Biochemist: The target is the putative N-acetyltransferase YjaB: MIREYKTEDTDALIAIWDNAEPLAHPFLSDDVRNQVRRDTANIYLPNAETWVLENEGAPVGFIAMIGTEIGGLFLAPSEQGKGMGRKMVDHIVAIKGPLTVEVFKDNKIGLPFYERYGFVIIGEGVFDASGDETFKMAMPAS

The starting binder is an antibody Fv: VH: EVQLQQSGPELEKPGASVKISCMASGYTFTNYAMNWVKQSNGKSLEWIGNIAAGNGDARYNQKFKDKATLTVDKSSSTAYMQLKSLTSEDSAVYYCARKVGKIISGRGFKYWGQGTSVTVSS VL: DIVMTQSPATLSVTPGDRVSLSCRASQSLFGEPHWYQQKSHESPRLLIKYKDDSGIPSRFSGSGSGSDFTLSINSVEPEDVGVYYCQNTDGYPYTFGSGTKLEIK

Predicted complex (target, then binder):
């Protein structure tokens, strides 16, 4: 089941983030990761349009939107590889139409996922704090 | 609480150099870039460049690459901008600024210093 | 470099008016531009709504996509006087518009 975020979900979503984020971004230092964790809990989840994937009444994934841009997409490791990421993106596409996302070039989990989903690279960027390079990706115009 | 405290006003002669400081507090300085912005005549805003405080990597707007030098001192959590070969065109208010957070998706500058006025007398 | 063109240069309004400030990019943007309010003798203030920006009134909203963007103020209040800037951060160099000055008649 996919539903809207509620404030009481924050701790559960941060737990999901804690387990998934290091697998996607092993190149980030612990200090950087901890600051991103605080920003996610305190700034981005409360202010983004966030949707929660539940399994048996418990959150197991989430997708945080900033307009039509995917700000974050995270799944509990136990739910990865089961098409749940695609289901969350499909849900948002049904609401908002074509989406965009910015992905670290070295993200060995996220980049292949978005490519298989149908996102195409439309530009490049830099994560200012570290100089790590990114791809800017979009769904093709329909 | 994030705060950016800039050094005080500067009055300089043409041809001189000036170094503006921006002391950061309330966050881990080395985890962010510091941006610098010029405001001329109280209106025009121009991005000068930024510097990644963790590794000192600086990136410049081409317009300013021969004018400005960005540095950091990690031990004092302070970013610096040096302007050289001053002319009257360099008279402006200069700001340091930091983005909201570290998330890849671009965000605007949430945190700004109070500004440093530089006046170059003719 | 992406040029950000703002119009009008000055907007004179009456409290309670609905107003729209235009920002056009010289090419399509990946994301949305960022909007700033600058009051006299103050630093620019980011207008995007975040938890940390709880002081941003709900009457402010941004819209648009591609190269045409708008900042809307649903019902202008006297404290909204100031200059409004849009900014592109799609890539280096980051660029700002020339600003729209909002005045009360």
């Amino acid at each position: 089941m996919i539903r809207e975020y509620k404030t009481e979900d924050t701790d559960a979503l941060i737990a999901i983030w804690d387990n998934a984020e290091p697998l996607a971004h092993p190149f980030l230092s612990d200090d950087v990761r901890n600051q991103v964790r605080r920003d996610t809990a305190n700034i981005y989840l409360p202010n983004a349009e966030t949707w929660v994937l539940e399994n048996e009444g418990a959150p197991v994934g989430f997708i945080a939107m900033i307009g039509t841009e995917i700000g974050g997409l995270f799944l509990a490791p136990s739910e990865q590889g089961k098409g749940m990421g695609r289901k969350m993106v499909d849900h948002i596409v049904a609401i908002k139409g074509p989406l965009t996302v910015e992905v670290f070039k070295d993200n060995k989990i996220g980049l292949p996922f978005y490519e298989r989903y149908g996102f195409v690279i439309i530009g490049e960027g830099v994560f200012d704090a570290s100089g790590d390079e990114t791809f800017k990706m979009a769904m093709p115009a329909s | 609480e994030v705060q950016l405290q800039q050094s005080g006003p500067e009055l300089e002669k043409p041809g001189a150099s000036v170094k503006i400081s921006c002391m950061a507090s309330g966050y881990t300085f080395t985890n962010y870039a510091m941006n610098w912005v010029k405001q001329s005549n109280g209106k025009s805003l121009e991005w000068i460049g930024n510097i990644a405080a963790g590794n000192g990597d600086a990136r410049y707007n081409q317009k300013f690459k021969d004018k400005a030098t960005l540095t950091v001192d990690k031990s004092s959590s302070t970013a610096y901008m040096q302007l050289k070969s001053l002319t009257s065109e360099d008279s402006a208010v200069y700001y340091c600024a930091r983005k909201v957070g570290k998330i890849i998706s671009g965000r605007g500058f949430k945190y700004w210093g109070q500004g440093t006025s530089v006046t170059v007398s003719s | 470099d992406i040029v950000m063109t703002q119009s009008p240069a000055t907007l004179s309004v009456t409290p309670g008016d609905r107003v729209s400030l235009s920002c056009r990019a010289s090419q399509s943007l990946f994301g949305e531009p960022h909007w700033y309010q600058q009051k006299s003798h103050e630093s620019p203030r980011l207008l995007i709504k975040y938890k940390d920006d709880s002081g941003i009134p709900s009457r402010f909203s941004g819209s648009g996509s591609g190269s045409d963007f708008t900042l809307s103020i649903n019902s202008v209040e006297p404290e909204d006087v100031g200059v409004y800037y849009c900014q592109n951060t799609d890539g280096y160099p980051y660029t700002f518009g020339s600003g729209t000055k909002l005045e009360i008649k």

How does it sit?

Structural biologist: All structures and effects here are predictions, with no measured binding behind them. Numbering is sequential along each chain; residues marked HC or LC belong to the binder's heavy or light chain, and unmarked ones to the target. HC CDR3 reaches from the helical residues Val32, Gln35 and Val36 to the strand residues Glu102 and Phe104. HC Lys99 forms a salt bridge with Asp128 in a loop, while LC Phe30 rests against Thr100, Val101 and Ile122.

Biochemist: The first round swaps HC Ser105 to Gly and LC Gly91 to Ile. The serine hydrogen-bonds to Glu69; the glycine grazes Lys136. Characterise the predicted outcome.

Structural biologist: Essentially unchanged binding. HC Gly105 only brushes Ile66, and LC Ile91 still grazes Lys136. The lost hydrogen bond may be dispensable. The start remains the running best.

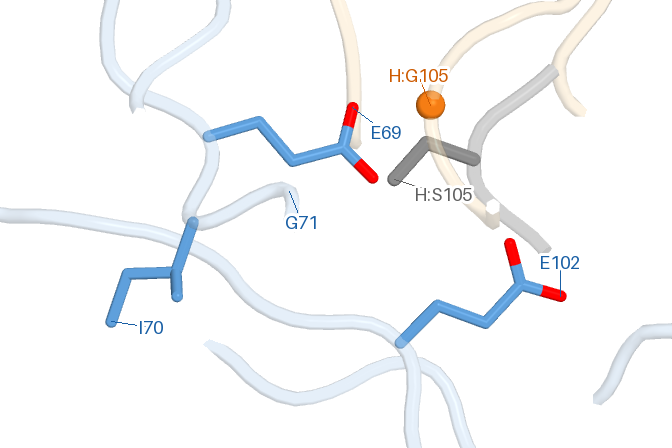
HC Ser105 to Gly near Glu69 and Glu102, with the old side chain gray, the new orange and target residues blue. In every panel, a dashed line is a polar contact in that particular model; the text follows the consensus of the predictions, so the two can differ.

Biochemist: Would you expect HC Ala52 to Met to help? This CDR2 alanine lightly touches Asp128 and Ala129.

Structural biologist: No, it should hinder engagement. No reliable pose emerges, so contacts cannot explain it; perhaps the long side chain fits poorly beside that loop.

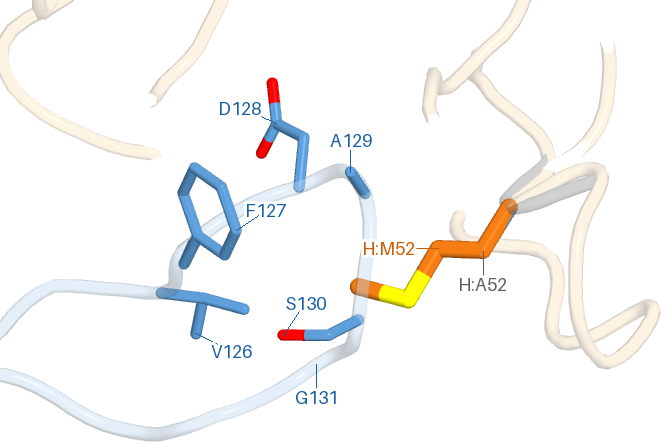
HC Ala52 to Met, overlaid on the earlier pose beside Asp128 and Ala129.

Biochemist: Is predicted binding better with HC Gly106 to Phe? That CDR3 glycine just reaches Glu102.

Structural biologist: Yes, better. The ring lies against Tyr44 and Ile66, probably covering hydrophobic surface that glycine leaves bare. HC Ile104 also gains Phe127, though HC Ser105 loses its bond to Glu69. This becomes the running best.

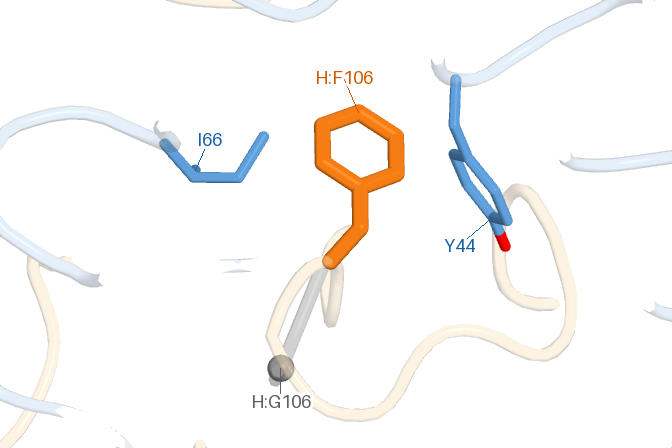
HC Gly106 to Phe with Tyr44 and Ile66, the old binder overlaid on the new pose.

Biochemist: HC Arg107 now forms salt bridges with Glu69 and Glu102. What is predicted for HC Arg107 to Asn?

Structural biologist: Binding stays about level. The asparagine makes no lasting contact, and two backbone bonds to Tyr44 go, but HC Ser105 regains Glu69, which may compensate. The arginine stays.

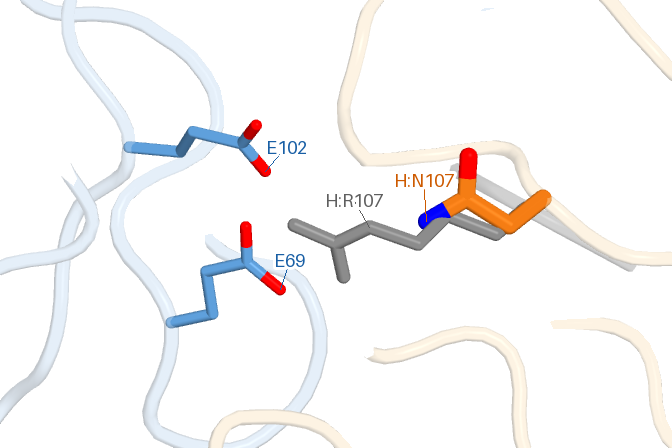
HC Arg107 to Asn beside Glu69 and Glu102.

Biochemist: Should HC Arg59 to Phe with LC Phe30 to Trp help? The arginine bonds to the backbone of Asp128; the phenylalanine contacts Thr100, Val101, Glu102, Ile122 and Lys136.

Structural biologist: No, the pair should hinder engagement severely. There is no trustworthy pose. An oversized indole or the loss of a polar partner for Asp128 could be responsible, but the swaps cannot be separated.

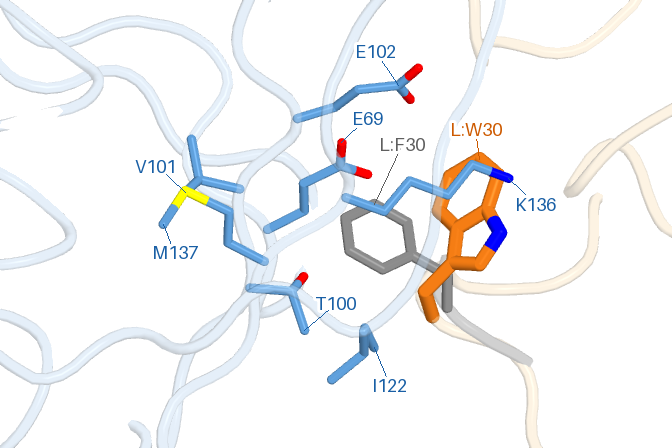
LC Phe30 to Trp, overlaid on the earlier pose near Thr100, Val101, Ile122 and Lys136.

Biochemist: LC Lys51 pairs with Glu4, and LC Tyr94 hydrogen-bonds to Asp128. Is modelled binding better with LC Lys51 to Asn and LC Tyr94 to Phe?

Structural biologist: No, about the same. The new residues only skim Pro46 and Asp128 respectively, and HC Arg59 and LC Tyr92 lose contacts with Asp128. These polar links seem expendable, but neither swap is kept.

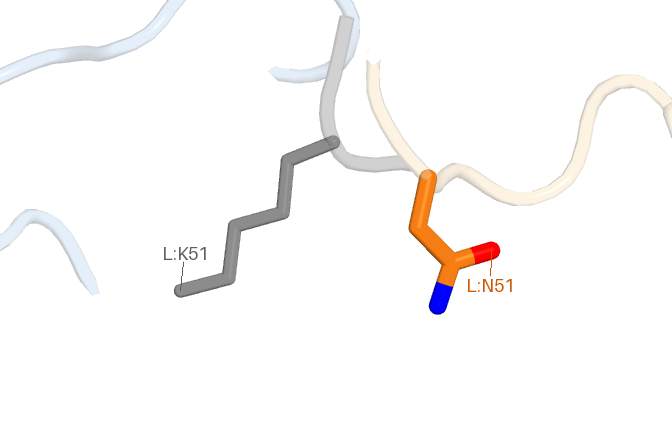
LC Lys51 to Asn, the old binder overlaid on the new pose, with no target residue near enough to draw.

Biochemist: Back to HC Ala52, at the edge of Asp128 and Ala129. Characterise the prediction for HC Ala52 to Ile.

Structural biologist: Little change in binding. Isoleucine meets Ser130 while HC Arg59 lets go of Asp128, possibly an even trade. The alanine stays.

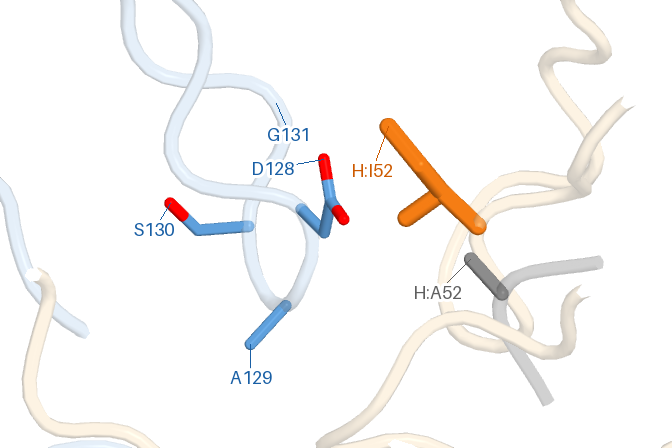
HC Ala52 to Ile beside Asp128, Ala129 and Ser130.

Biochemist: Would you expect HC Asn50 to Gln to help? This CDR2 asparagine makes slight contact with Asp128.

Structural biologist: No, it should weaken engagement. Glutamine does hydrogen-bond to Asp128, but HC Arg59 and LC Tyr92 lose contacts there. The new bond apparently displaces more than it adds.

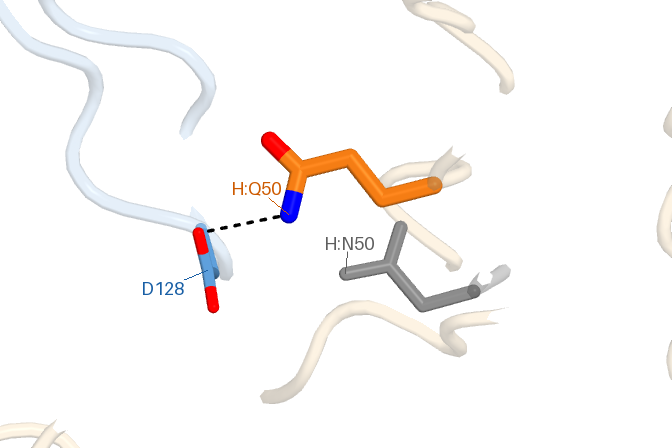
HC Asn50 to Gln beside Asp128.

Biochemist: HC Ala33 sits against Asp128, and LC Asp90 makes a backbone hydrogen bond to Lys136. Does predicted binding improve with HC Ala33 to Tyr and LC Asp90 to Tyr?

Structural biologist: No, it is far worse. The model finds no convincing pose. Either ring might crowd a close contact, though I cannot say which.

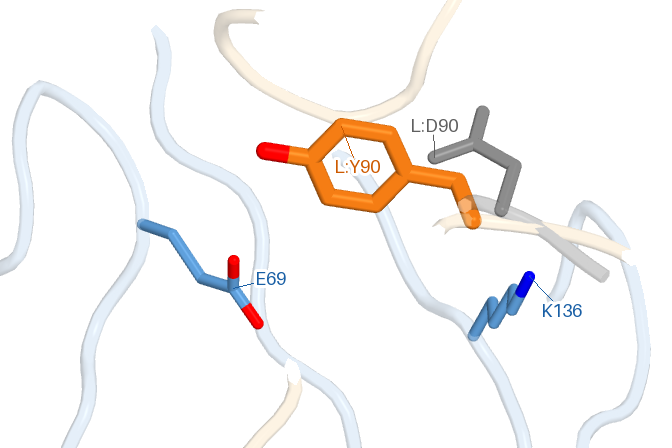
LC Asp90 to Tyr, overlaid on the earlier pose near Glu69 and Lys136.

Biochemist: Take HC Asn31 to Phe with HC Ala52 to Leu. The CDR1 asparagine now grazes Asp31, Gln35 and Ala129; the alanine, Asp128 and Ala129. What is the computed outcome?

Structural biologist: Improved binding. HC Phe31 lies along Asp31, Val32 and Gln35 and bonds backbone to backbone with Ala129. HC Leu52 settles on Asp128, which HC Arg59 releases. Fuller packing probably helps, though neither swap can claim the credit alone. Both enter the running best.

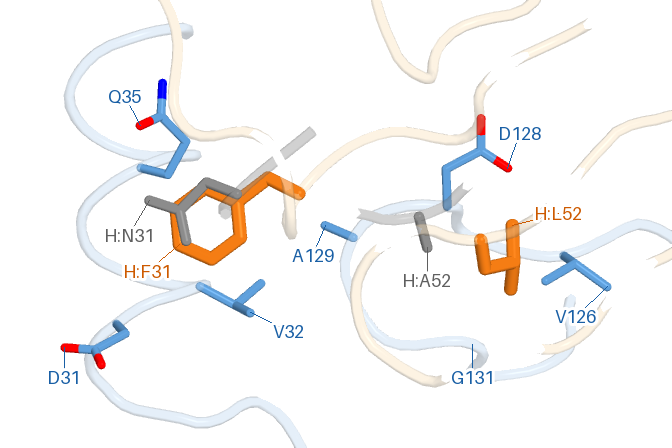
HC Asn31 to Phe and HC Ala52 to Leu with Asp31, Val32, Gln35, Asp128 and Ala129.

Biochemist: HC Ile103 leans on Tyr44. Should HC Ile103 to Met help?

Structural biologist: No, predicted engagement seems unaffected. Methionine contacts Val36 instead, seemingly exchanging one hydrophobic partner for another. Isoleucine stays.

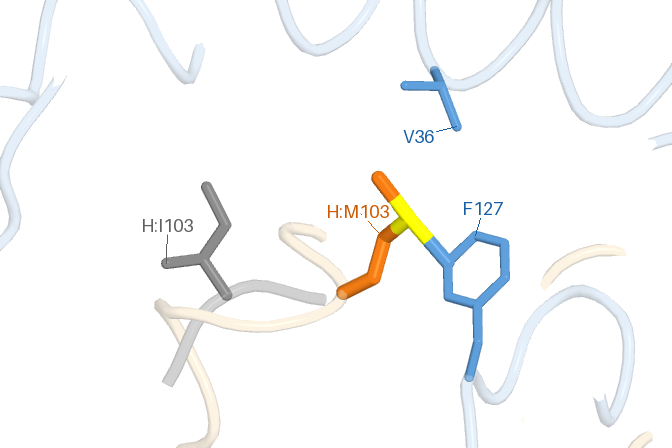
HC Ile103 to Met with Val36 and Phe127, the old binder overlaid on the new pose.

Biochemist: Is modelled binding better with HC Tyr32 to Phe and LC Gly91 to Ser? The tyrosine now only brushes Asp39 and Asp128, and the glycine Lys136.

Structural biologist: No, much the same. HC Phe32 has no stable contact, LC Ser91 remains marginal, and HC Lys102 gains a backbone bond to Asp39. Both positions look peripheral, and neither swap is retained.

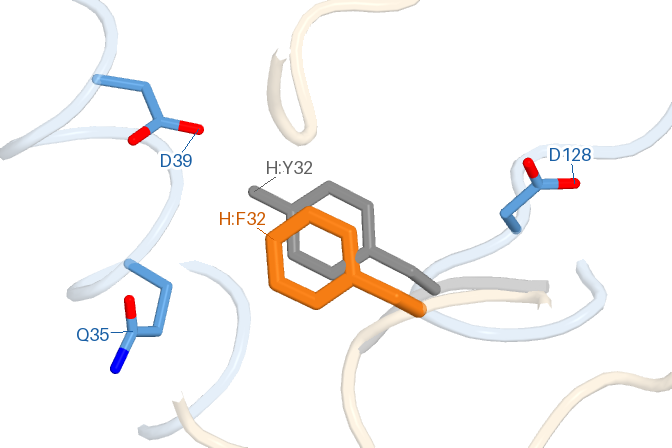
HC Tyr32 to Phe near Gln35, Asp39 and Asp128.

Biochemist: Characterise the prediction for HC Phe31 to Tyr. That ring covers Asp31, Val32 and Gln35, with a backbone bond to Ala129.

Structural biologist: Impaired binding. Tyrosine keeps the packing and hydrogen-bonds to Asp31, but the Ala129 bond disappears. The hydroxyl may pull the residue out of place. Phenylalanine stays.

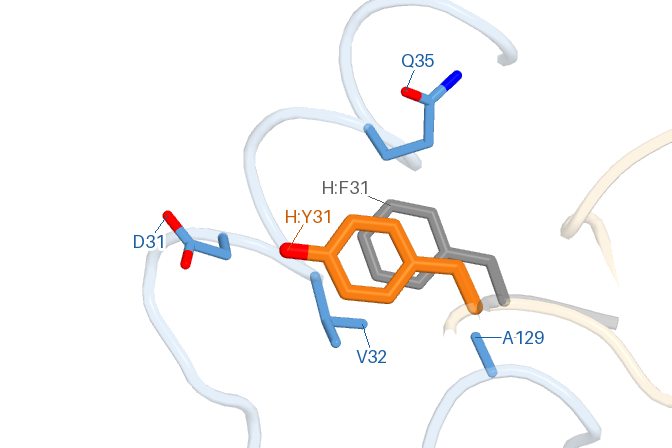
HC Phe31 to Tyr with Asp31, Val32, Gln35 and Ala129.

Biochemist: Would you expect LC Thr89 to Val to help? This CDR3 threonine scarcely reaches Lys136.

Structural biologist: No, engagement looks unaffected. The similarly shaped valine is just as remote, which probably explains it. Threonine stays.

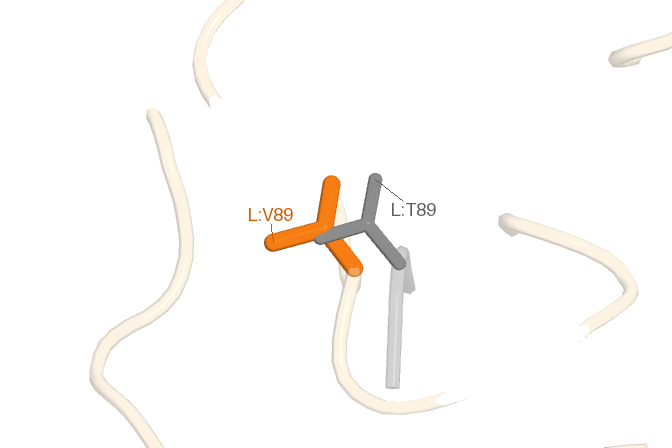
LC Thr89 to Val, with no target residue near enough to draw.

Biochemist: HC Lys102 rests on Phe127. Is predicted binding better with HC Lys102 to Leu?

Structural biologist: Yes, far better. Leucine nestles among Gln35, Val36, Phe127 and Ala129, and its backbone bonds to Asp39. This largely nonpolar pocket probably suits a branched hydrocarbon better than a charge that is costly to bury. This becomes the running best.

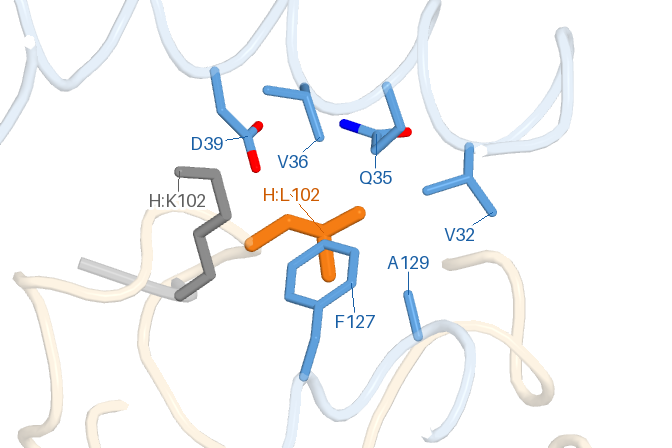
HC Lys102 to Leu among Gln35, Val36, Asp39, Phe127 and Ala129, the old binder overlaid on the new pose.

Biochemist: What is predicted for HC Ile103 to Leu with LC Asp52 to Tyr? The isoleucine touches Asp39 and Tyr44; the aspartate has no consistent partner.

Structural biologist: Roughly unchanged binding. HC Leu103 keeps both partners. LC Tyr52 adds packing on Pro46 and Asn47 and a backbone bond to Asn47; the contacts don't explain why that brings no gain. Neither is kept.

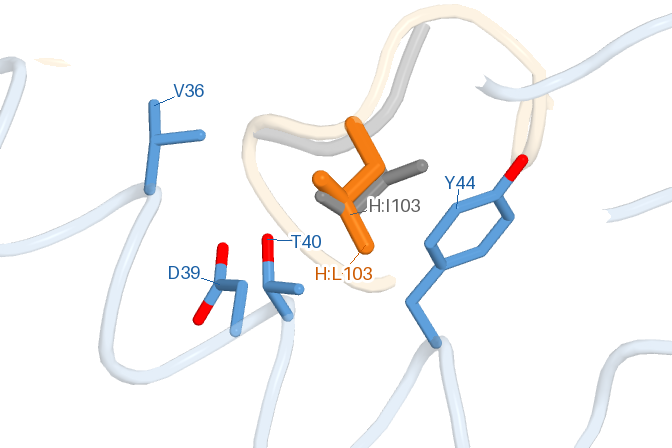
HC Ile103 to Leu near Asp39 and Tyr44.

Biochemist: Should HC Leu52 to Phe with HC Asn55 to Ser help? The leucine sits on Asp128; the asparagine skims Ser130 and Gly131.

Structural biologist: No, it should hinder engagement. HC Phe52 touches Asp128 and Ala129, HC Ser55 loses contact, and the salt bridge from HC Lys99 to Asp128 breaks. That loss may outweigh the packing gained elsewhere, though neither swap is isolated.

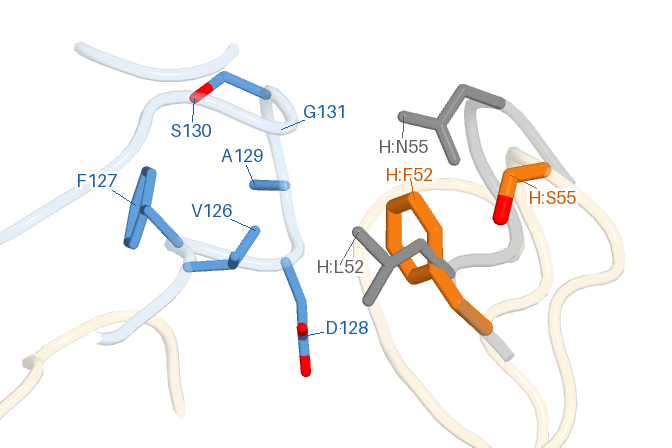
HC Leu52 to Phe and HC Asn55 to Ser beside the stretch from Val126 to Gly131.

Biochemist: Which design is best overall?

Structural biologist: The one carrying HC Phe31, HC Leu52, HC Leu102 and HC Phe106. It has a confidently modelled interface and is predicted to bind far better than the start: VH: EVQLQQSGPELEKPGASVKISCMASGYTFTFYAMNWVKQSNGKSLEWIGNILAGNGDARYNQKFKDKATLTVDKSSSTAYMQLKSLTSEDSAVYYCARKVGLIISFRGFKYWGQGTSVTVSS VL: DIVMTQSPATLSVTPGDRVSLSCRASQSLFGEPHWYQQKSHESPRLLIKYKDDSGIPSRFSGSGSGSDFTLSINSVEPEDVGVYYCQNTDGYPYTFGSGTKLEIK

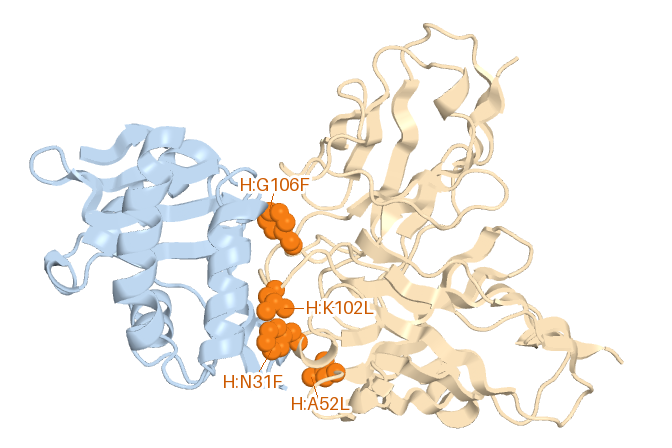
The final complex, with the target pale blue, the binder pale orange and side chains that differ from the start as orange spheres.

Biochemist: So what does this target want?

Structural biologist: The predictions favor hydrophobic packing from HC CDR3: leucine at HC 102 between Val36 and Phe127, and phenylalanine at HC 106 against Ile43, Tyr44 and Ile66. HC 103 accepts isoleucine, leucine or methionine. They also favor phenylalanine at HC 31, along the helix, together with leucine at HC 52. HC Ile104, LC Phe30 and the salt bridge from HC Lys99 to Asp128 complete the modelled interface.

They disfavor lysine in the HC 102 pocket, tyrosine at HC 31, glutamine at HC 50 and methionine at HC 52. Added aromatic bulk near Asp128 or Lys136 looks risky, though that evidence comes from paired swaps. An extra hydrogen bond is no guarantee of better predicted binding when it costs existing contacts.